Mutating a nanobody against a methionine sulfoxide reductase

A phenylalanine on a helix is the landmark of this site, an aromatic ring on a surface that also offers acidic side chains and stretches of loop. It belongs to the target, peptide-methionine (S)-S-oxide reductase from Bacillales.

Target sequence: MEKAIFGASEFFSQEAFVTGFRGIENVRRGQLKGTNIEIVEIWFDPWKVSYEEVVNLFFDLHDPTATKGQTIKNQSFIFFTDHIQLTKAKQKKKELKHLVKNEVITDIIPVERYIDRLKESRLIS

The binder is a nanobody of 122 residues, which starts as: EVQLVESGGGLVQPGGSLTLSCAASGSTSNIRITAWYRQAPGKKRELVAGILKSGLTAYMDSVKGRFTISRDNAKNSVYLQMNSLRAEDTAVYYCAAMEIRGGGDGKNKEYWGQGTLVTVSS

The predicted pose of the binder on its target:
């Protein structure tokens, strides 16, 4: 079992995180305390689905870009748990930057930096 | 600017099978999610199955193992194979496509078909 943690100001549809996706075993949801940022914690079997595929799922479920002059500012976060996730998340962000014309705003953050707020977010949900 | 047309609904016996089709036309390149919803009389519309542009699929629990969603990019179509049909599967089935703007003005857009009736009855 591996854990992936993401945040966004608005996920398009939370139903897409249902446990019916191949290799996803559990999804926990919450809101980061003091913000409108939704947090999802995905437990997955790395023999059935890769971390990279789970990151692609994350990118498909919200808008990870910034548009000039828009009425809503999007936020996008990947909270990595180790250096392997960091390397893979950076590569997937780089690949997305080649597919879109606006800036990819996803912040890739060590989970340790937000561990207390993330624990509170799961309690609040 | 995207139009969806469902087909394949009809009357079927319990335990039977149907294949629903959703043909998309127009500017489809930004569609990230295509999904089937259903609405039974007096009930809220519910997600049945979805397929992401990446190919990942999801299903509601009551249809898992009986229904399969698939895509044919050459025909610009999404299918719902429904097996082992039950009376509770009776509903109008709607195809929906969701445009997630990965570089546009930040607005998401939903497109809906007209619906196709599935009746499961002896």
């Amino acid at each position: 079992m591996e854990k992936a943690i993401f945040g966004a100001s608005e996920f398009f549809s939370q139903e897409a995180f249902v446990t019916g996706f191949r290799g996803i075993e559990n999804v926990r949801r919450g809101q980061l305390k003091g913000t409108n940022i939704e947090i999802v914690e995905i437990w997955f079997d790395p023999w059935k689905v890769s971390y990279e595929e789970v990151v692609n799922l994350f990118f498909d479920l919200h808008d990870p870009t910034a548009t000039k002059g828009q009425t809503i500012k999007n936020q996008s976060f990947i909270f990595f748990t180790d250096h392997i996730q960091l390397t893979k998340a950076k590569q997937k962000k780089k690949e997305l930057k080649h597919l879109v014309k606006n800036e990819v705003i996803t912040d890739i953050i060590p989970v340790e930096r937000y561990i207390d707020r993330l624990k509170e977010s799961r309690l609040i949900s | 600017e995207v139009q969806l047309v469902e087909s394949g609904g009809g009357l079927v016996q319990p335990g039977g099978s149907l294949t629903l089709s959703c043909a998309a036309s127009g500017s489809t390149s930004n569609i990230r999610i295509t999904a089937w919803y259903r609405q039974a009389p007096g009930k809220k519309r519910e997600l049945v199955a979805g397929i992401l542009k990446s190919g990942l699929t999801a299903y509601m629990d009551s249809v898992k193992g009986r229904f399969t969603i698939s895509r044919d990019n050459a025909k610009n179509s999404v299918y719902l194979q429904m097996n082992s049909l039950r009376a509770e599967d009776t509903a109008v089935y709607y195809c929906a496509a969701m445009e997630i703007r990965g570089g546009g003005d930040g607005k998401n857009k939903e497109y809906w078909g007209q619906g196709t009736l599935v009746t499961v009855s002896s």

Residues are numbered sequentially along each chain, not by an antibody scheme. Every structure and every change in binding described here is a prediction, and none has been measured. Each mutant is made from the working design, meaning the best so far, and is compared with it.

Mutant 1. S54K, in CDR2, is predicted to be strongly beneficial. With serine here, the nanobody cannot be placed reliably on the target. With lysine it takes up a defined position, in which the new side chain lies against target D60 and forms a salt bridge with it. Lysine probably supplies both the reach and the positive charge that serine lacks for this carboxylate. The mutant becomes the working design.

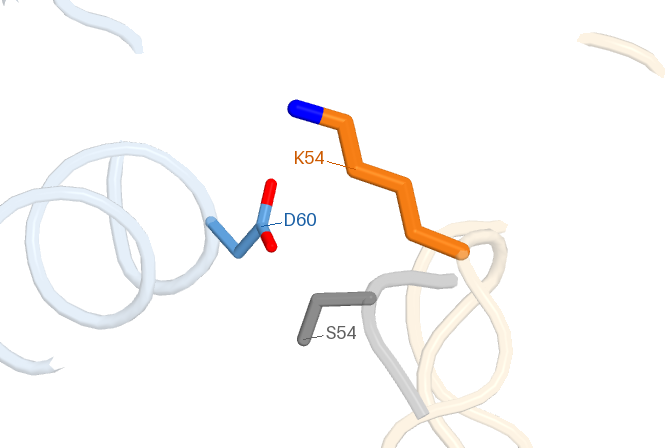
The binder mutation S54K beside target D60, with the old side chain in gray, the new one in orange and the target residue in blue. Dashes in these pictures mark polar contacts in a single prediction; the text follows the consensus of the predictions, so the two can differ.

Mutant 2. A58Y/R101H, in CDR2 and CDR3, ranks far worse. Binder A58 sits against target F17, G20 and F21, while binder R101 only grazes target D63. The mutant has no dependable binding geometry. A tyrosine ring may be too large for a place that a methyl group occupies, although the two mutations cannot be judged separately.

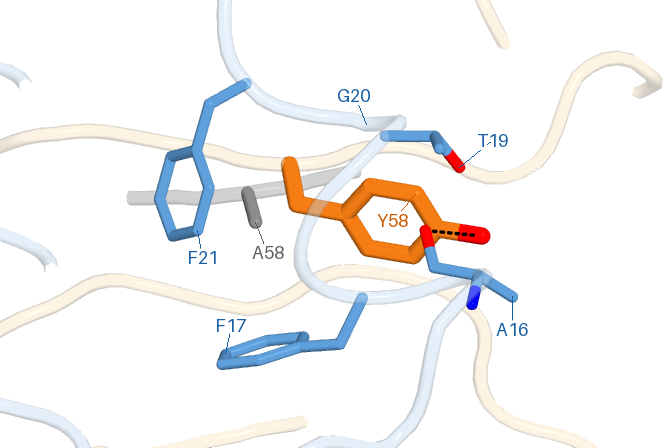
A58Y on the binder, with target A16, F17, T19, G20 and F21.

Mutant 3. With L52A/G103R, computed binding goes down sharply. Binder L52, in CDR2, rests on target F17, F21 and D60, whereas G103, in CDR3, just brushes target D63, T65 and Q70. No convincing complex emerges after the change. Trimming the leucine plausibly removes hydrophobic cover from the two phenylalanines, but the added arginine may share the blame.

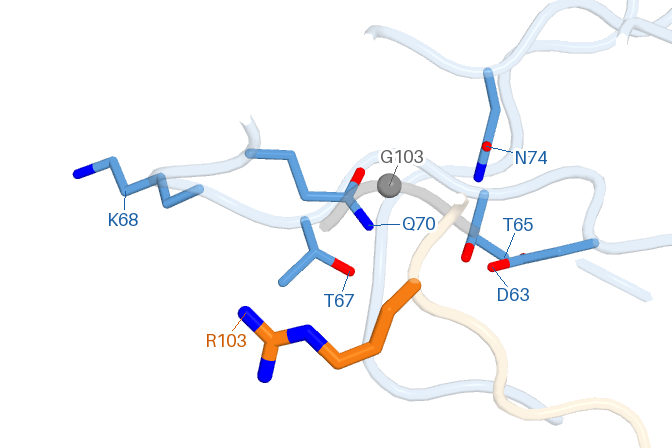
G103R on the binder, with target D63, T65, Q70 and their neighbours.

Mutant 4. G102K, in CDR3, is expected to hurt. The glycine makes only glancing contact with target D63, and the lysine does little more, skimming target D63, T65 and N102 without forming a salt bridge. Meanwhile binder R32, in CDR1, loses its hydrogen bond to the backbone of target H62. The mutant seems to give up a specific interaction for a few loose ones.

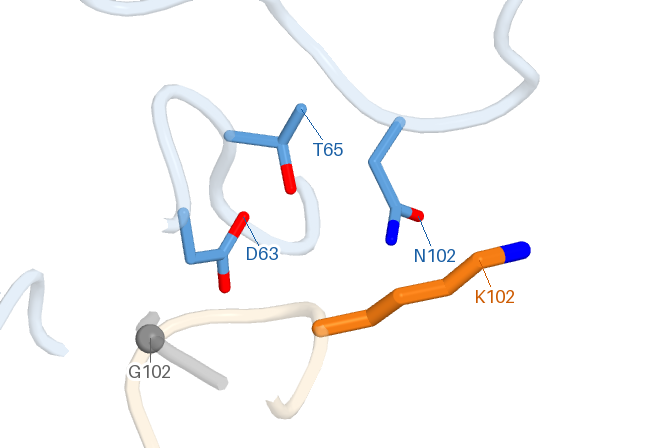
G102K on the binder, near target D63, T65 and N102.

Mutant 5. R32L/R101N is predicted to be highly deleterious. The mutations remove the side chain that bonds to the backbone of target H62 and the one that grazes target D63, and the nanobody's placement becomes uncertain. A leucine side chain cannot donate a hydrogen bond, and two positive charges disappear near an acidic stretch of the target. Either loss could matter.

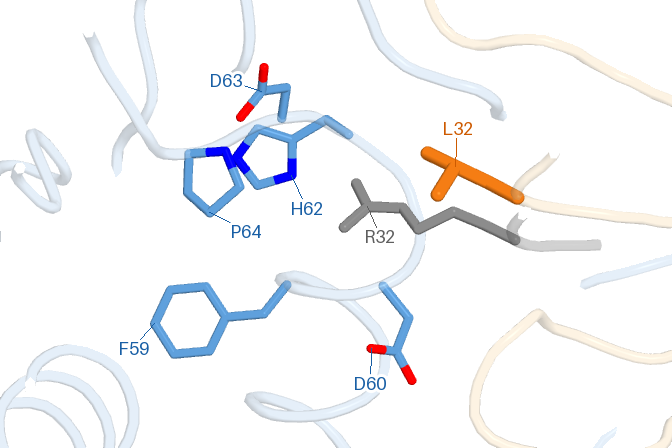
R32L on the binder, with target F59, D60, H62, D63 and P64.

Mutant 6. I100Q, in CDR3, ranks far below the working design. The isoleucine packs against target L61 and H62, and with glutamine there is no trustworthy model of the complex. Since the two side chains are not very different in size, the likely problem is polarity: an amide is a poor substitute for branched hydrocarbon against a leucine.

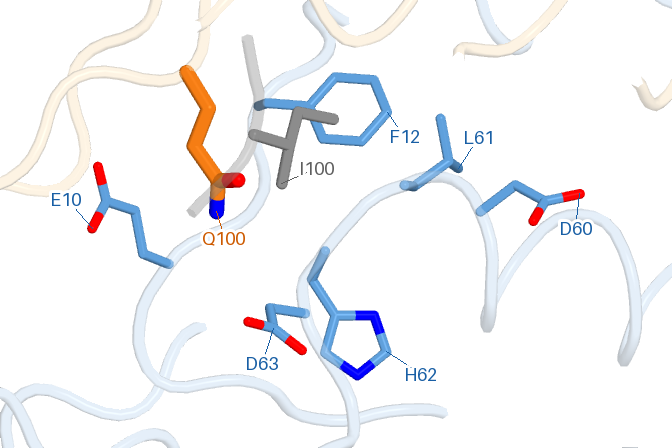
I100Q on the binder, among target residues including F12, L61 and H62.

Mutant 7. Computed binding goes down with G50Y/G102L. Both glycines make only marginal contact, binder G50 in CDR2 with target F17 and binder G102 with target D63. The tyrosine now lies on target A16 and hydrogen-bonds to its backbone, and the leucine meets target D63 and V100. However, the nanobody shifts: its I33 and L47 come off target F17, and its R32 loses the bond to target H62. The new contacts apparently do not repay those losses.

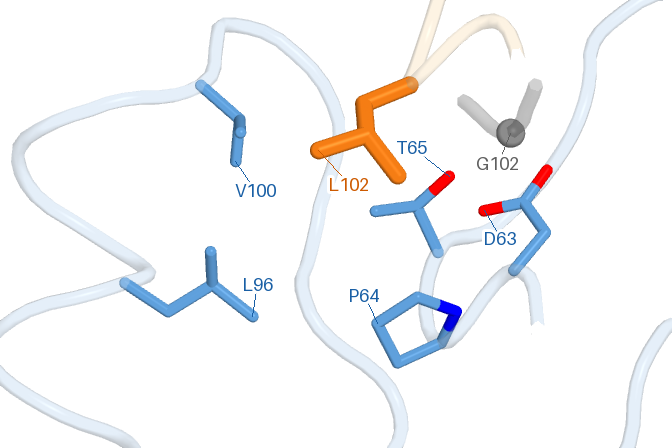
G102L on the binder, with target D63, P64, T65, L96 and V100.

Mutant 8. L52K is predicted to be very harmful. The leucine touches target D60 as well as F17 and F21, so a lysine could in principle pair with the aspartate, yet the mutant finds no well-defined position. This suggests that binder position 52 mainly serves the two aromatic rings, where burying a charge would be costly.

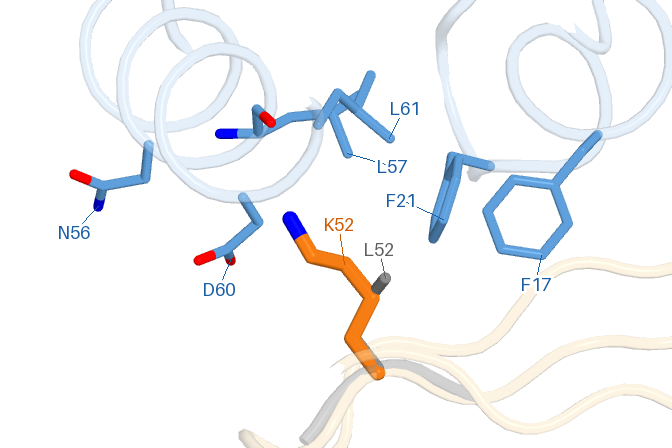
L52K on the binder, among target residues including F17, F21 and D60.

Mutant 9. G50F is expected to hurt badly. The glycine sits just within reach of target F17, and putting a ring there leaves the complex without a reliable structure. Together with the shift seen in the mutant that carried tyrosine here, this points to little spare room between the binder's main chain and the target helix.

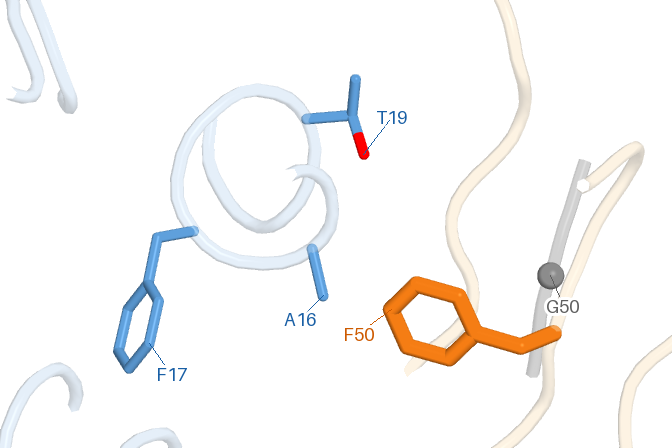
G50F on the binder, with target A16, F17 and T19.

Mutant 10. R32H/G102Y ranks worse. The histidine hydrogen-bonds to target D60, replacing the arginine's bond to the backbone of target H62. The tyrosine does much more than the glycine did, bonding to the backbone of target F59 and lying across D63, P64, T65 and V100. Binder I100, though, loses its packing with target L61. That loss or the missing arginine may outweigh the gains, so a busier interface need not rank better.

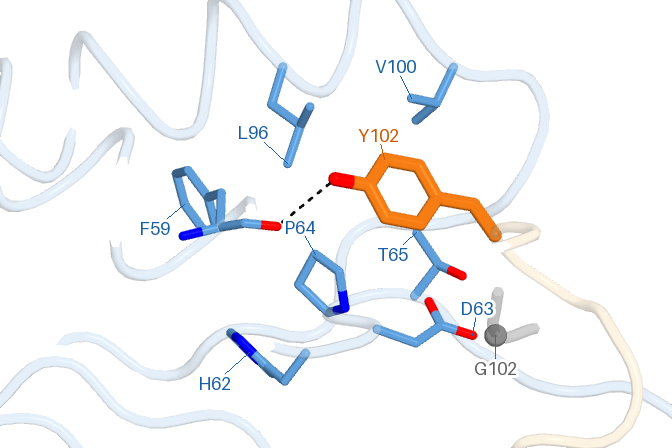
G102Y on the binder, with target F59, D63, P64, T65, V100 and nearby residues.

Mutant 11. For G103F, computed binding falls steeply. The glycine lightly touches target D63, T65 and Q70, and the phenylalanine mutant cannot be placed with any assurance. Such faint contacts do not explain so large an effect. The ring may fit poorly against this target loop, but that is conjecture.

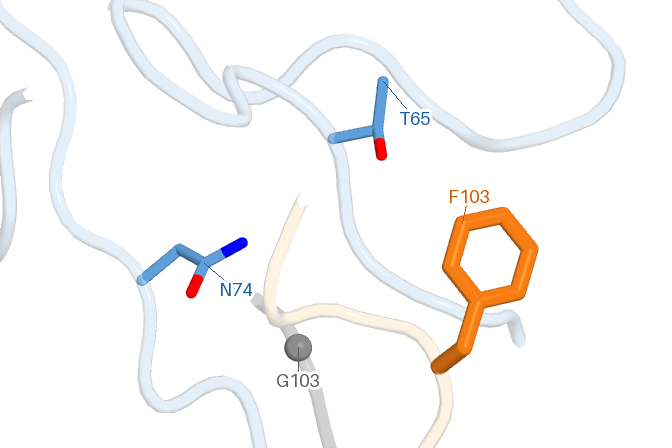
G103F on the binder, near target T65 and N74.

Mutant 12. A58S is predicted to be helpful. Serine keeps the alanine's packing against target F17, G20 and F21 and adds a hydrogen bond to the backbone of F17. A hydroxyl appears small enough to fit where the tyrosine of mutant 2 may not have, and it finds a polar partner there. The working design now carries S54K/A58S.

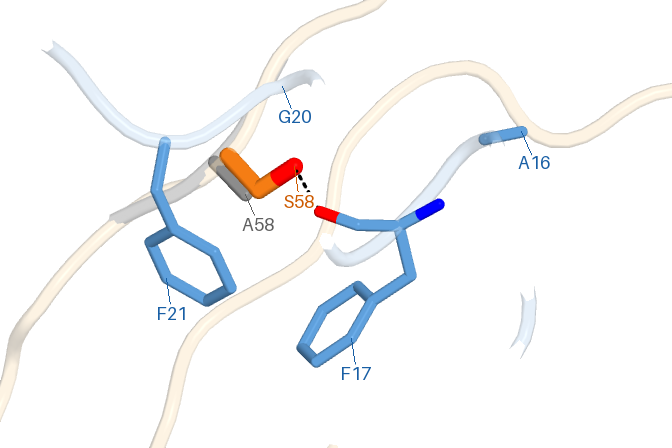
A58S on the binder, with target A16, F17, G20 and F21.

Mutant 13. R32Y ranks much worse. In the current working design, the arginine hydrogen-bonds to the backbone of target F59, D60 and H62. With tyrosine, no credible arrangement of the two proteins is found. A guanidinium group can donate to several carbonyls at the end of a helix, which a single hydroxyl on a rigid ring presumably cannot match.

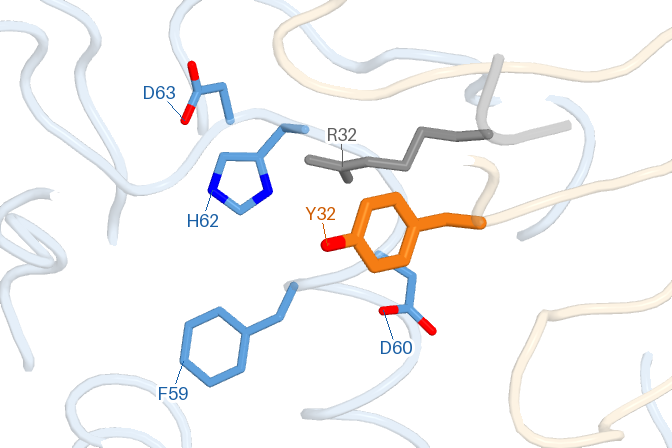
R32Y on the binder, with target F59, D60, H62 and D63.

Mutant 14. Computed binding goes up with L56R/G103I. In CDR2, the arginine keeps the leucine's contact with target F21 and adds a hydrogen bond to the backbone of target E53. In CDR3, where the glycine only skirted target Q70 and N74, the isoleucine nestles among target P64, T65, A66, I72, Q75 and I105, and its backbone bonds to that of T65. A compact branched side chain may suit this niche better than the phenylalanine tried earlier, though neither mutation can be credited alone. Both are carried forward into the working design.

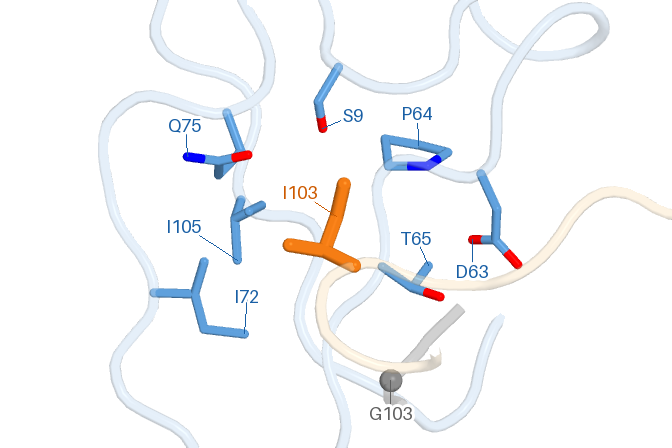
G103I on the binder, with target P64, T65, I72, Q75, I105 and their neighbours.

Mutant 15. I33W/G50V is predicted to be strongly deleterious. In CDR1, tryptophan contacts target F12 and F17 as the isoleucine did, and the valine presses on F17 where glycine hardly reached it. The losses lie elsewhere: binder L47 leaves target A16, binder Y59 loses its backbone hydrogen bond with target G20, and binder I103 no longer packs against target T65. Extra bulk around F17 probably props the surfaces apart, and either mutation could be responsible.

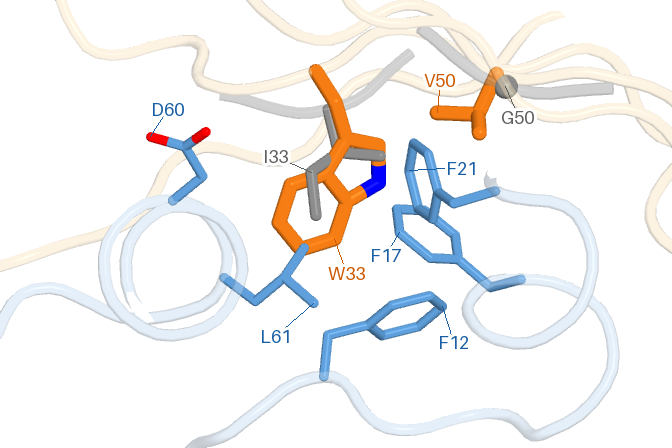
I33W/G50V on the binder, with target F12, F17, F21, D60 and L61.

Mutant 16. G102K, now made in the newer working design, is predicted to be neutral. The glycine only brushes target D63 and T65, while the lysine settles against D63, again without a salt bridge. Its neighbour, binder I103, loses packing with target T65 and A66. Gain and loss seem to cancel, whereas the same mutation ranked worse in mutant 4, so its effect depends on the background. The lysine is not kept.

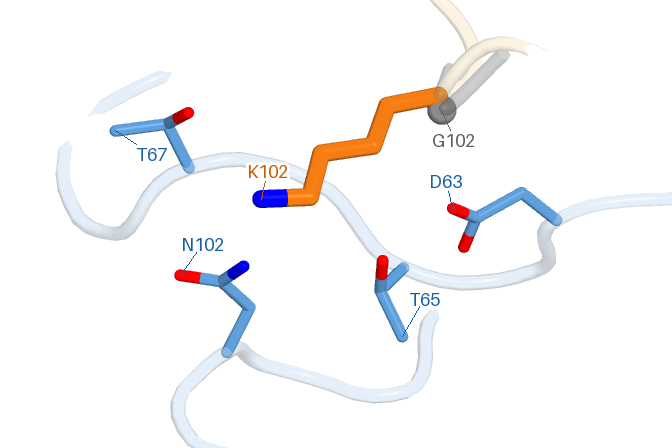
G102K on the binder, near target D63, T65, T67 and N102.

Mutant 17. R32N is expected to hurt severely. By now the arginine has a salt bridge with target D63 as well as its bonds to the backbone of F59, D60 and H62. The asparagine mutant has no reliable placement. Asparagine can donate hydrogen bonds, but it is short and uncharged, so it probably cannot span these partners.

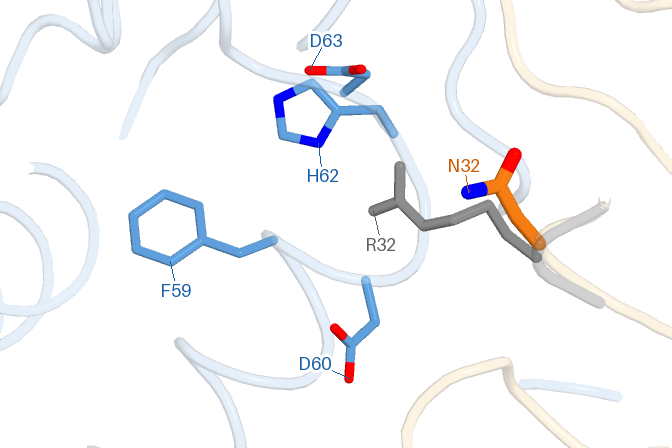
R32N on the binder, with target F59, D60, H62 and D63.

The best design overall is mutant 14, which carries S54K/L56R/A58S/G103I. It ranks far better than the start, and its interface is predicted with confidence.

Final sequence: EVQLVESGGGLVQPGGSLTLSCAASGSTSNIRITAWYRQAPGKKRELVAGILKKGRTSYMDSVKGRFTISRDNAKNSVYLQMNSLRAEDTAVYYCAAMEIRGIGDGKNKEYWGQGTLVTVSS

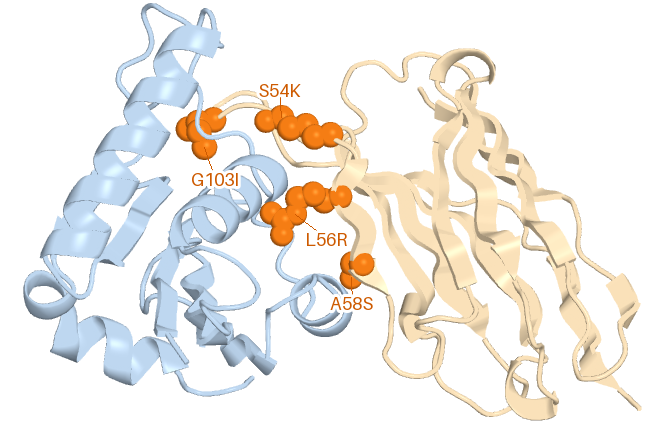
The whole final complex, with the target in pale blue, the binder in pale orange and the side chains that differ from the start as orange spheres.

The predictions favor a binder that covers the target's phenylalanines closely without crowding them. Binder I33, L47, L52 and S58 surround target F17, with I33 also reaching F12, and L52 and S58 reaching F21. Position 52 appears to need a hydrophobic side chain, position 58 does best with a small hydrogen-bond donor, and every mutant that replaces G50 ranks worse. The model also has binder Y37 bonding to target Q14, binder Y59 to target G20 and binder N108 to target E10, with binder M98 against target F12, although no mutant tests these positions.

Along the target's acidic stretch, the predictions favor long, positively charged side chains at particular places: binder K54 for target D60, and binder R32 for target D63 and the nearby backbone. Binder I100 supplies nonpolar packing against target L61 and H62. Binder R56, on target F21, and I103, in the loop niche around target P64 and I72, are favored as a pair.

The changes to avoid, on these predictions, are replacing R32, putting lysine at 52 or glutamine at 100, adding bulk around target F17, and placing phenylalanine at 103. No mutant with a larger residue at binder position 102 ranks better, and each loses a contact elsewhere. This target is predicted to reward new contacts when the existing ones stay in place.